# Editing an antibody Fv against a bacterial ABM domain-containing protein

The target was a bacterial ABM domain-containing protein: MSQFTNIAFIRARSGKTEVLGQQLMSLIAPSRHEPGCLAYTIHQGRDEPNEWFIHEVWRSPEDLAAHLERPYVKAFLAQLPALMDGEIDMRAFQLIDLEPA

The starting Fv (each chain numbered sequentially; H: heavy, L: light, target residues unprefixed): VH: EVQLVESGAEVKKPGSSVKVSCKASGGSIRHYIHSWVRQAPGQGLEWMGRIIAILGARRYAQKFQGRVTITADESTSTAYMELSSLRSEDTAVYYCARKEFLRGDSNKEYWGQGTTVTVSS VL: QSALTQPASVSGSLGQSVTISCTGTSSDVRGYIVVSWYQQHPGKAPNLMIYDTNRPSGVSNRFSGSKSGNTASLTISGLQAEDEADYYCSSLGSNNVYVFGGGTKLTVL

Computed backbone of the complex, before any changes:
Amino acid sequence: MSQFTNIAFIRARSGKTEVLGQQLMSLIAPSRHEPGCLAYTIHQGRDEPNEWFIHEVWRSPEDLAAHLERPYVKAFLAQLPALMDGEIDMRAFQLIDLEPA
Amino acid sequence: EVQLVESGAEVKKPGSSVKVSCKASGGSIRHYIHSWVRQAPGQGLEWMGRIIAILGARRYAQKFQGRVTITADESTSTAYMELSSLRSEDTAVYYCARKEFLRGDSNKEYWGQGTTVTVSS
Amino acid sequence: QSALTQPASVSGSLGQSVTISCTGTSSDVRGYIVVSWYQQHPGKAPNLMIYDTNRPSGVSNRFSGSKSGNTASLTISGLQAEDEADYYCSSLGSNNVYVFGGGTKLTVL
Repeated sequence: MSQFTNIAFIRARSGKTEVLGQQLMSLIAPSRHEPGCLAYTIHQGRDEPNEWFIHEVWRSPEDLAAHLERPYVKAFLAQLPALMDGEIDMRAFQLIDLEPA
Repeated sequence: EVQLVESGAEVKKPGSSVKVSCKASGGSIRHYIHSWVRQAPGQGLEWMGRIIAILGARRYAQKFQGRVTITADESTSTAYMELSSLRSEDTAVYYCARKEFLRGDSNKEYWGQGTTVTVSS
Repeated sequence: QSALTQPASVSGSLGQSVTISCTGTSSDVRGYIVVSWYQQHPGKAPNLMIYDTNRPSGVSNRFSGSKSGNTASLTISGLQAEDEADYYCSSLGSNNVYVFGGGTKLTVL
């Protein structure tokens, strides 16, 4: 099965861009320590700094599901309505690559 | 308010299969974890498995691996649990439950009324 | 296979407090693993009372949860007759599979 890629777009509420960024940054280290996490990075919009996304790669969709149930992730999700404008826009992808050498 | 309505009681013979449905009355099932839990008469709760439709993610308890299949139909807002190769010890009440996983500010879980499955010859 | 151990029964008098324990391995209870508590009255579906250490909306503040080491605890203060029920803990195991404890029957004297 191909690696499972997830991109989650999150827009900050007015005045919450930096706080949202700090909360997103706090997810990096614990996420990368999970056994199923292959990559985890946070991105901020260059022209739209209130727009953020998480780029994450997991061994399987089940590993992402387990990640979303971790206490530190649930704590972040509980804070998110006060920091976010709208809702998380989560999009799943499958890696397409050249054959291994 | 979300309601989960399970299919009606069933009487089954050993060796057959049962498929229990769980229909949600509001909203898409896409954004929820749908779980199945059973309880044999006089016994405790036993987690069987769950599905998260938006991720295509399924997980089953080892005890049921190979006999249980959990699916979701987003067009009808219905989750299903199928248990095959039934034995008398599968006689139980089968509950569906769901909780939101992408909005951490809600701690509500919703449970169906339970479906009684009786396995007897 | 992970197991969560609960006492089979506990009792308390009206108005008093009781604590129900839930003990597992380090992978079932400690650290980043969520432990939930459910109440079940006879013939009814379970109700979530505590997730981790938080109380869902609509649950009485007489119910509280705590966690220390490999043990989670549910405390019910100001016991009322309606609190007489079965109580279950649950946790996500290391293989991403949930488990339930064996359950505790609470008797209100």

All structures and binding changes here were predicted by computation, and none was measured.

## 1. H:Leu55Arg

H:Leu55Arg was predicted to diminish binding sharply. In CDR-H2, the leucine had rested against the target's Phe4, Leu64, Ala65 and Met90, whereas the arginine mutant could not be placed reliably. A long, charged side chain probably suited this hydrophobic patch poorly. The starting design remained the template, the best design so far.

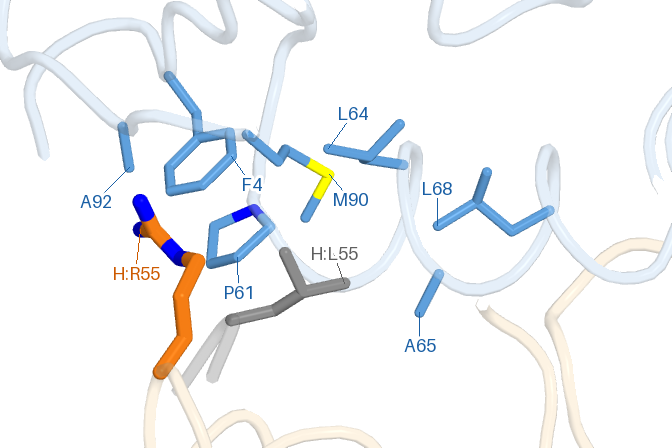
H:Leu55Arg overlaid on the template's pose near Phe4, Leu64, Ala65 and Met90, with the old side chain gray, the new one orange and target residues blue. The close-ups each come from a single predicted structure, whose polar contacts are dashed; only those that persist from model to model count as bonds in the text.

## 2. H:Phe101Leu

Predicted binding was much stronger with H:Phe101Leu, which became the template. This CDR-H3 position kept its contact with Leu68 and added a backbone hydrogen bond to Lys74. The H:Arg103 backbone also bonded to Lys74, while H:Leu102 reached Leu68 and H:Asp105 met Ala78. Replacing the rigid ring with a smaller hydrophobe may have let the whole loop settle against the target helix.

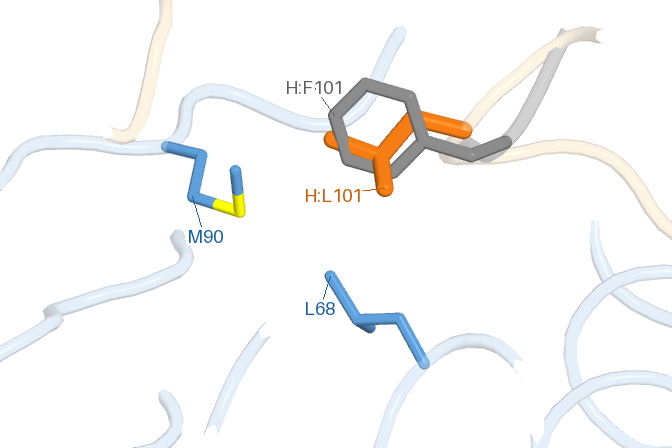
H:Phe101Leu beside the target's Leu68 and Met90.

## 3. H:Gly104Glu + L:Asn96Gly

H:Gly104Glu + L:Asn96Gly left predicted binding about the same and was not kept. Where glycine had only grazed Lys74, Leu77 and Ala78, the CDR-H3 glutamate packed against them and formed a salt bridge with Lys74. In CDR-L3, L:Gly96 gave up the asparagine's hydrogen bond to Asp63. The salt bridge from H:Lys99 to Glu69 also disappeared, so gains and losses may have cancelled.

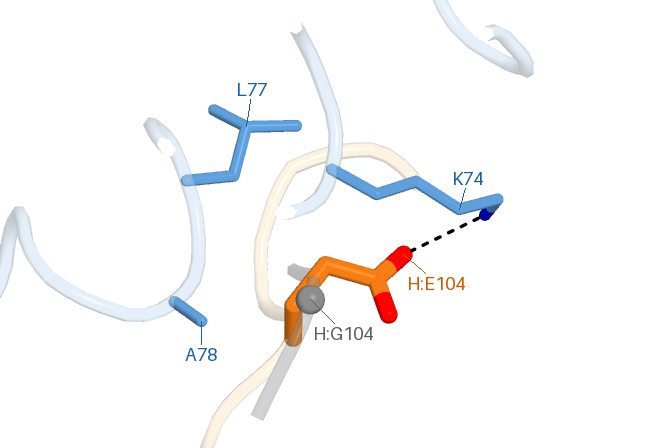
H:Gly104Glu with Lys74, Leu77 and Ala78.

## 4. H:Arg103Ser

With H:Arg103Ser, predicted binding hardly moved, and the template stayed. Both residues hydrogen-bonded to Lys74 through their backbone, which probably explained why the long side chain was dispensable here. Nearby, H:Asp105 lost its contact with Ala78.

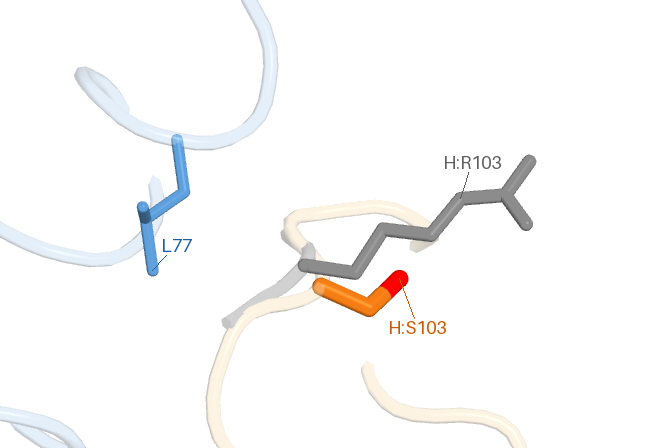
H:Arg103Ser near the target's Leu77.

## 5. H:Ala57Ser

H:Ala57Ser was predicted to boost binding and was carried forward. The CDR-H2 alanine had touched Pro61; serine instead hydrogen-bonded to Glu62. L:Asn96 also engaged Glu62, packing against it and bonding to its backbone, although the H:Arg58 backbone let go of that residue. A small hydroxyl donor seemed well matched to this acidic spot.

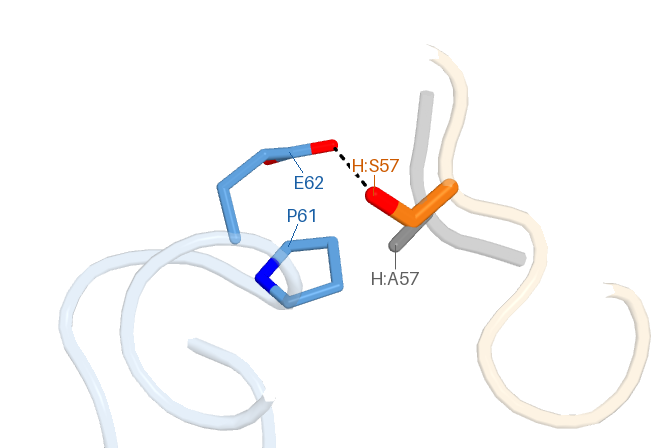
H:Ala57Ser next to Pro61 and Glu62.

## 6. L:Ile33Asp

Predicted binding was weaker with L:Ile33Asp, and the edit was dropped. The CDR-L1 isoleucine had leaned on Ala66 and Arg70, but aspartate found no lasting partner, despite the arginine's opposite charge. The lost nonpolar packing apparently outweighed a new contact between L:Val34 and Pro71.

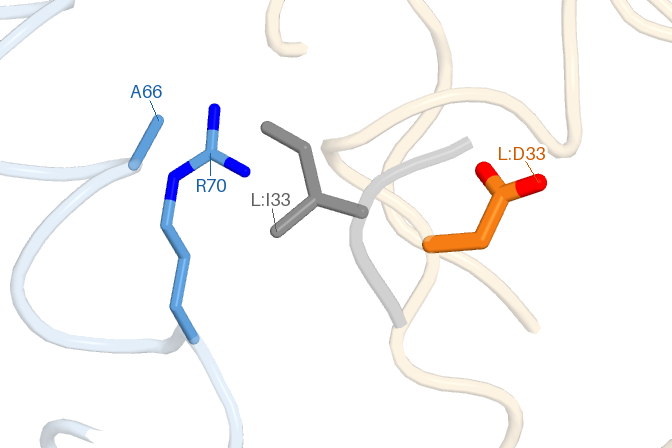
L:Ile33Asp with the target's Ala66 and Arg70.

## 7. H:Leu55Val

H:Leu55Val made predicted binding much weaker, so leucine stayed. Valine still touched Phe4 and Leu64 but no longer reached Ala65. Taken with the arginine mutant, this suggested that the patch needed both hydrophobicity and the reach or shape of leucine, which the shorter, β-branched valine lacked.

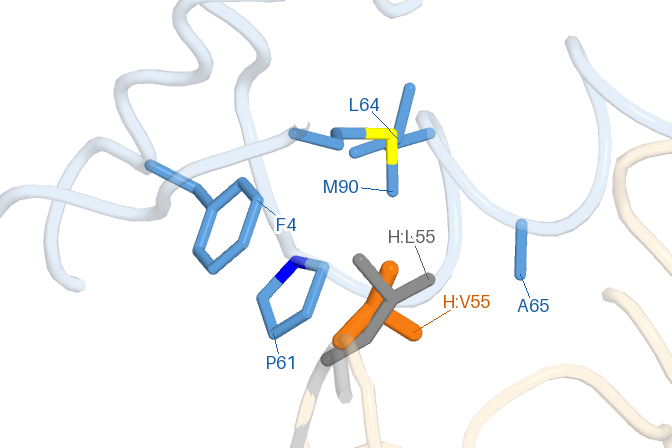
H:Leu55Val among Phe4, Leu64, Ala65 and Met90.

## 8. H:Asp105Leu + L:Leu92Asn

Together, H:Asp105Leu + L:Leu92Asn were predicted to diminish binding, and neither was kept. The new CDR-H3 leucine contacted Lys74 in place of Ala78. In CDR-L3, asparagine replaced packing against Glu69 with a hydrogen bond. The H:Glu100 backbone also lost its bond to Lys74, and L:Ile33 slipped off Arg70. Either edit, or both, could have been responsible.

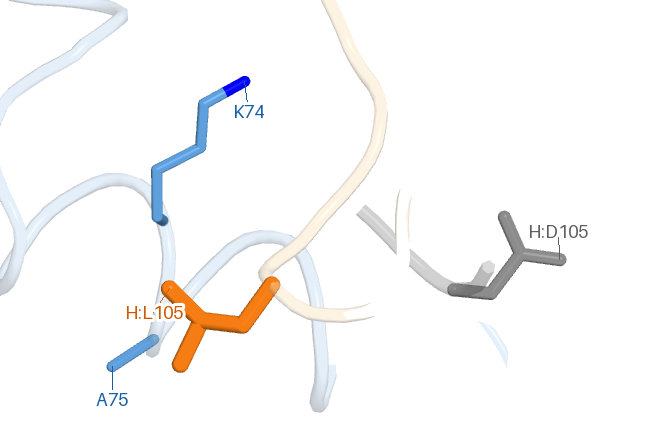
H:Asp105Leu near Lys74 and Ala75, with the old binder superimposed on the new pose.

## 9. L:Ile33Ser

L:Ile33Ser gave weaker predicted binding, leaving the template unchanged. Serine lost Ala66 and only brushed Arg70. Neighboring L:Tyr32 picked up contacts with the target's Glu34 and Arg70, evidently without making up the difference. As with aspartate, the likely problem was exchanging a bulky hydrophobe for a smaller polar group.

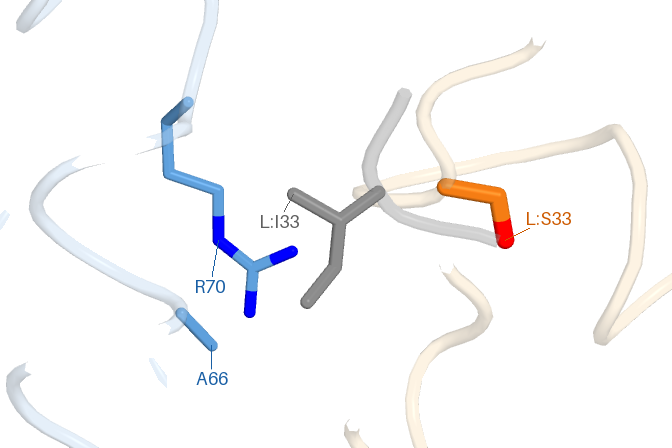
L:Ile33Ser alongside Ala66 and Arg70.

## 10. H:Gly104Pro + L:Asn96Gly

Predicted binding was far weaker for H:Gly104Pro + L:Asn96Gly, which was set aside. Proline packed against Lys74 and Leu77, and H:Arg103 gained a salt bridge to Glu87, but the backbones of H:Leu101 and H:Arg103 lost their hydrogen bonds to Lys74. L:Gly96 lacked the asparagine's hold on Glu62.

Proline restricts the backbone and may have distorted CDR-H3. The light-chain edit had been tolerated in mutant 3, but with a different partner edit and template, so the cause remained uncertain.

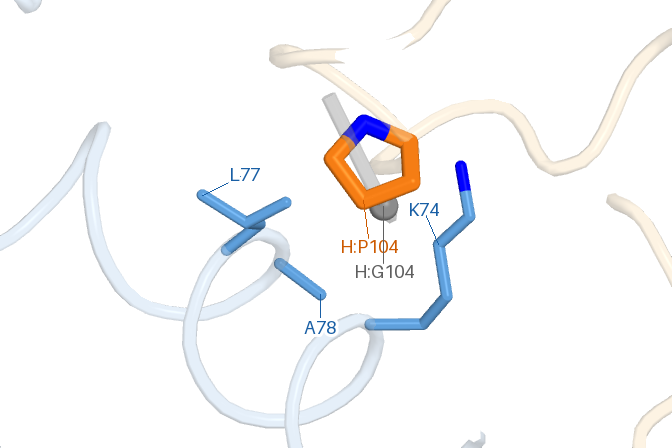
H:Gly104Pro beside Lys74, Leu77 and Ala78.

## 11. L:Tyr98Asn

L:Tyr98Asn made little difference to predicted binding and was not adopted. The CDR-L3 tyrosine had hydrogen-bonded to Glu69, while the shorter asparagine made no persistent contact. Some heavy-chain contacts faded too, but the framework residue L:Tyr51 gained a hydrogen bond to Glu69, possibly compensating.

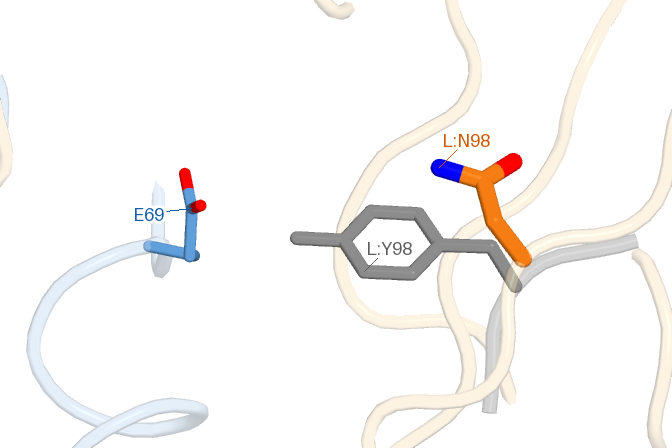
L:Tyr98Asn and the target's Glu69.

## 12. L:Val34Asn

L:Val34Asn was predicted to diminish binding, so the template stood. The CDR-L1 valine had only skimmed Glu69, and asparagine bonded to that residue's backbone. However, L:Tyr51 lost its own bond to the same backbone, L:Leu92 came away from Glu69, and L:Asn96 lost its bond to the Glu62 backbone. The new hydrogen bond seemed to come at the expense of established contacts.

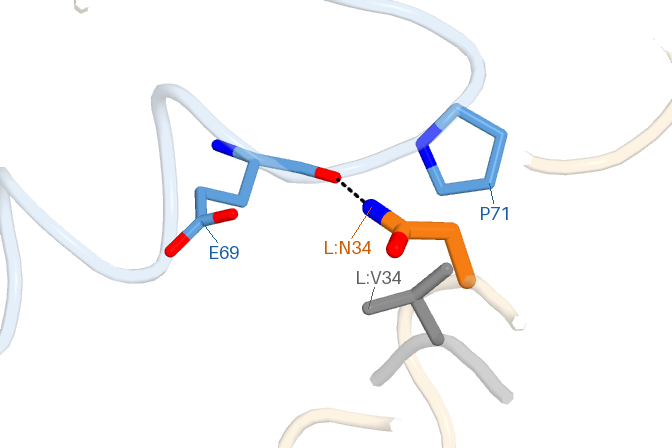
L:Val34Asn near Glu69 and Pro71.

## 13. H:His34Thr + H:Asp105Tyr

Predicted binding was stronger with H:His34Thr + H:Asp105Tyr, and both edits entered the template. Aspartate had touched only Ala78, whereas tyrosine lay across Lys74, Ala75 and Ala78. H:Leu102 also reached Ile88, H:Arg103 formed a salt bridge with Glu87, and L:Tyr51 bonded to Glu69, although H:Glu100 lost its backbone bond to Lys74.

An aromatic ring can cover alanine methyls and a lysine's aliphatic stem, which offered a plausible explanation. In CDR-H1, neither histidine nor threonine held a target contact, but an indirect contribution could not be excluded.

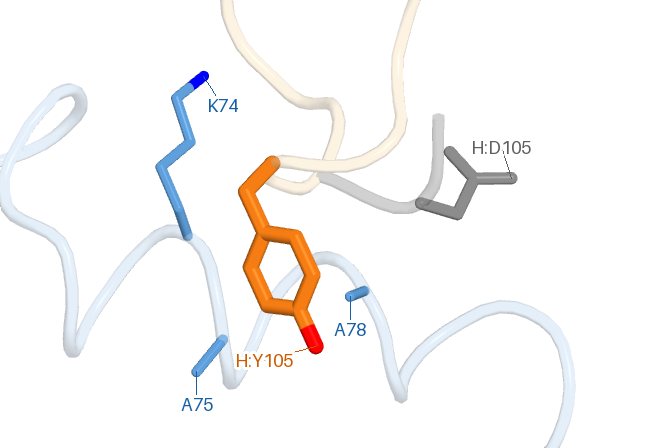
H:Asp105Tyr with Lys74, Ala75 and Ala78, the old binder overlaid on the new pose.

## 14. L:Tyr98Lys

Predicted binding stayed roughly level with L:Tyr98Lys, which was not retained. The tyrosine's hydrogen bond to Glu69 vanished, and lysine formed no stable salt bridge in its place. H:Ile33 lost its packing against Glu69, as did L:Asn96 against Glu62. The contacts did not explain why these losses cost so little.

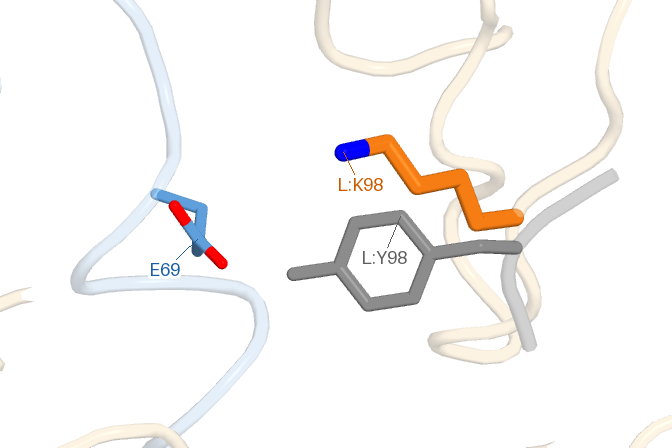
L:Tyr98Lys beside the target's Glu69.

## 15. L:Tyr98Asn

On the updated template, L:Tyr98Asn again left predicted binding essentially unchanged, and tyrosine stayed. The same contacts were lost as with lysine, while L:Ile33 gained one with Glu69. Across these mutants, the tyrosine's hydrogen bond appeared to contribute little.

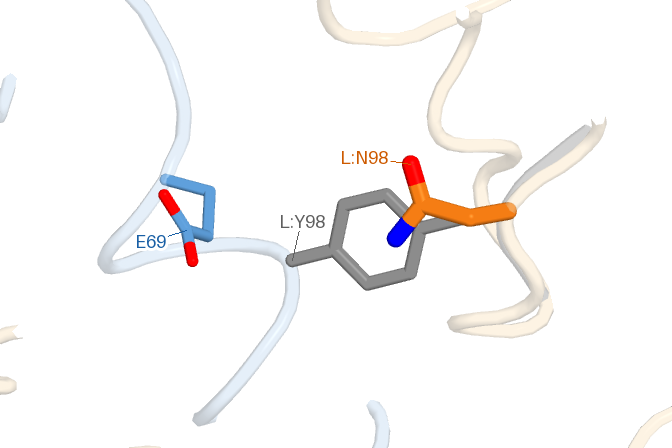
L:Tyr98Asn shown with Glu69.

## 16. H:Tyr105Asn + L:Leu92Ile

H:Tyr105Asn + L:Leu92Ile was predicted to diminish binding and was discarded. Asparagine kept Lys74 but lost Ala75 and Ala78, and the salt bridge from H:Arg103 to Glu87 disappeared. L:Ile92 packed against Glu69 as leucine had. Reduced coverage of the helix was a reasonable explanation, though the edits were not tested separately.

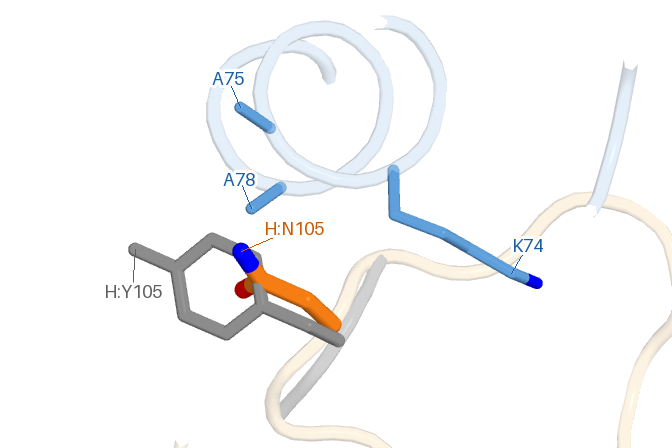
H:Tyr105Asn next to Lys74, Ala75 and Ala78.

## The best design and what the predictions favored

Mutant 13 was the best overall: VH: EVQLVESGAEVKKPGSSVKVSCKASGGSIRHYITSWVRQAPGQGLEWMGRIIAILGSRRYAQKFQGRVTITADESTSTAYMELSSLRSEDTAVYYCARKELLRGYSNKEYWGQGTTVTVSS VL: QSALTQPASVSGSLGQSVTISCTGTSSDVRGYIVVSWYQQHPGKAPNLMIYDTNRPSGVSNRFSGSKSGNTASLTISGLQAEDEADYYCSSLGSNNVYVFGGGTKLTVL

It carried H:His34Thr + H:Ala57Ser + H:Phe101Leu + H:Asp105Tyr, with the light chain unchanged. Its predicted binding was much stronger than the starting design's, and its interface was modelled with confidence.

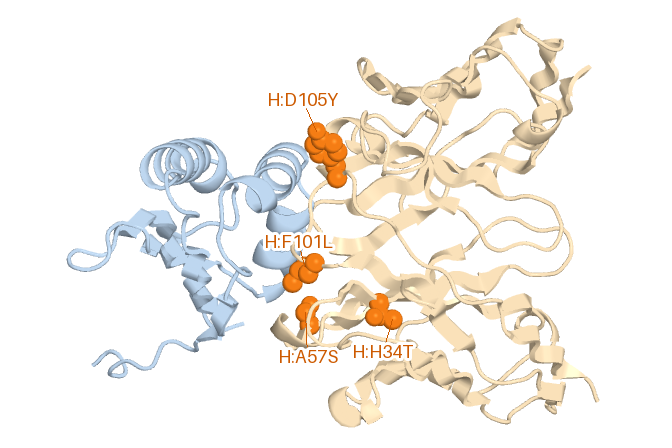
The final complex, with the target pale blue, the binder pale orange and side chains that differ from the start as orange spheres.

The predictions chiefly favored hydrophobic side chains of a particular size and shape: H:Leu55 against Phe4 and Ala65, H:Leu101 against Leu68, and L:Ile33 against Ala66 and Arg70. They also favored a broad aromatic, H:Tyr105, across Lys74, Ala75 and Ala78, although that evidence came only from paired edits. H:Leu102 covered Leu68, Ile88 and Met90 but was never varied.

Among polar contacts, the predictions favored a small donor, H:Ser57, at Glu62, and apparently a CDR-H3 backbone able to bond to Lys74. The untested H:Lys99 supplied a salt bridge to Glu69, while L:Tyr98 and, on an earlier template, H:Arg103 tolerated replacement.

The edits to avoid, by these predictions, were a charged or shorter residue in place of H:Leu55 and small polar residues in place of L:Ile33 or L:Val34. Proline in place of H:Gly104 and replacements of L:Leu92 were also suspect, though never isolated. An added hydrogen bond or salt bridge did not reliably boost predicted binding when existing contacts were lost along the way.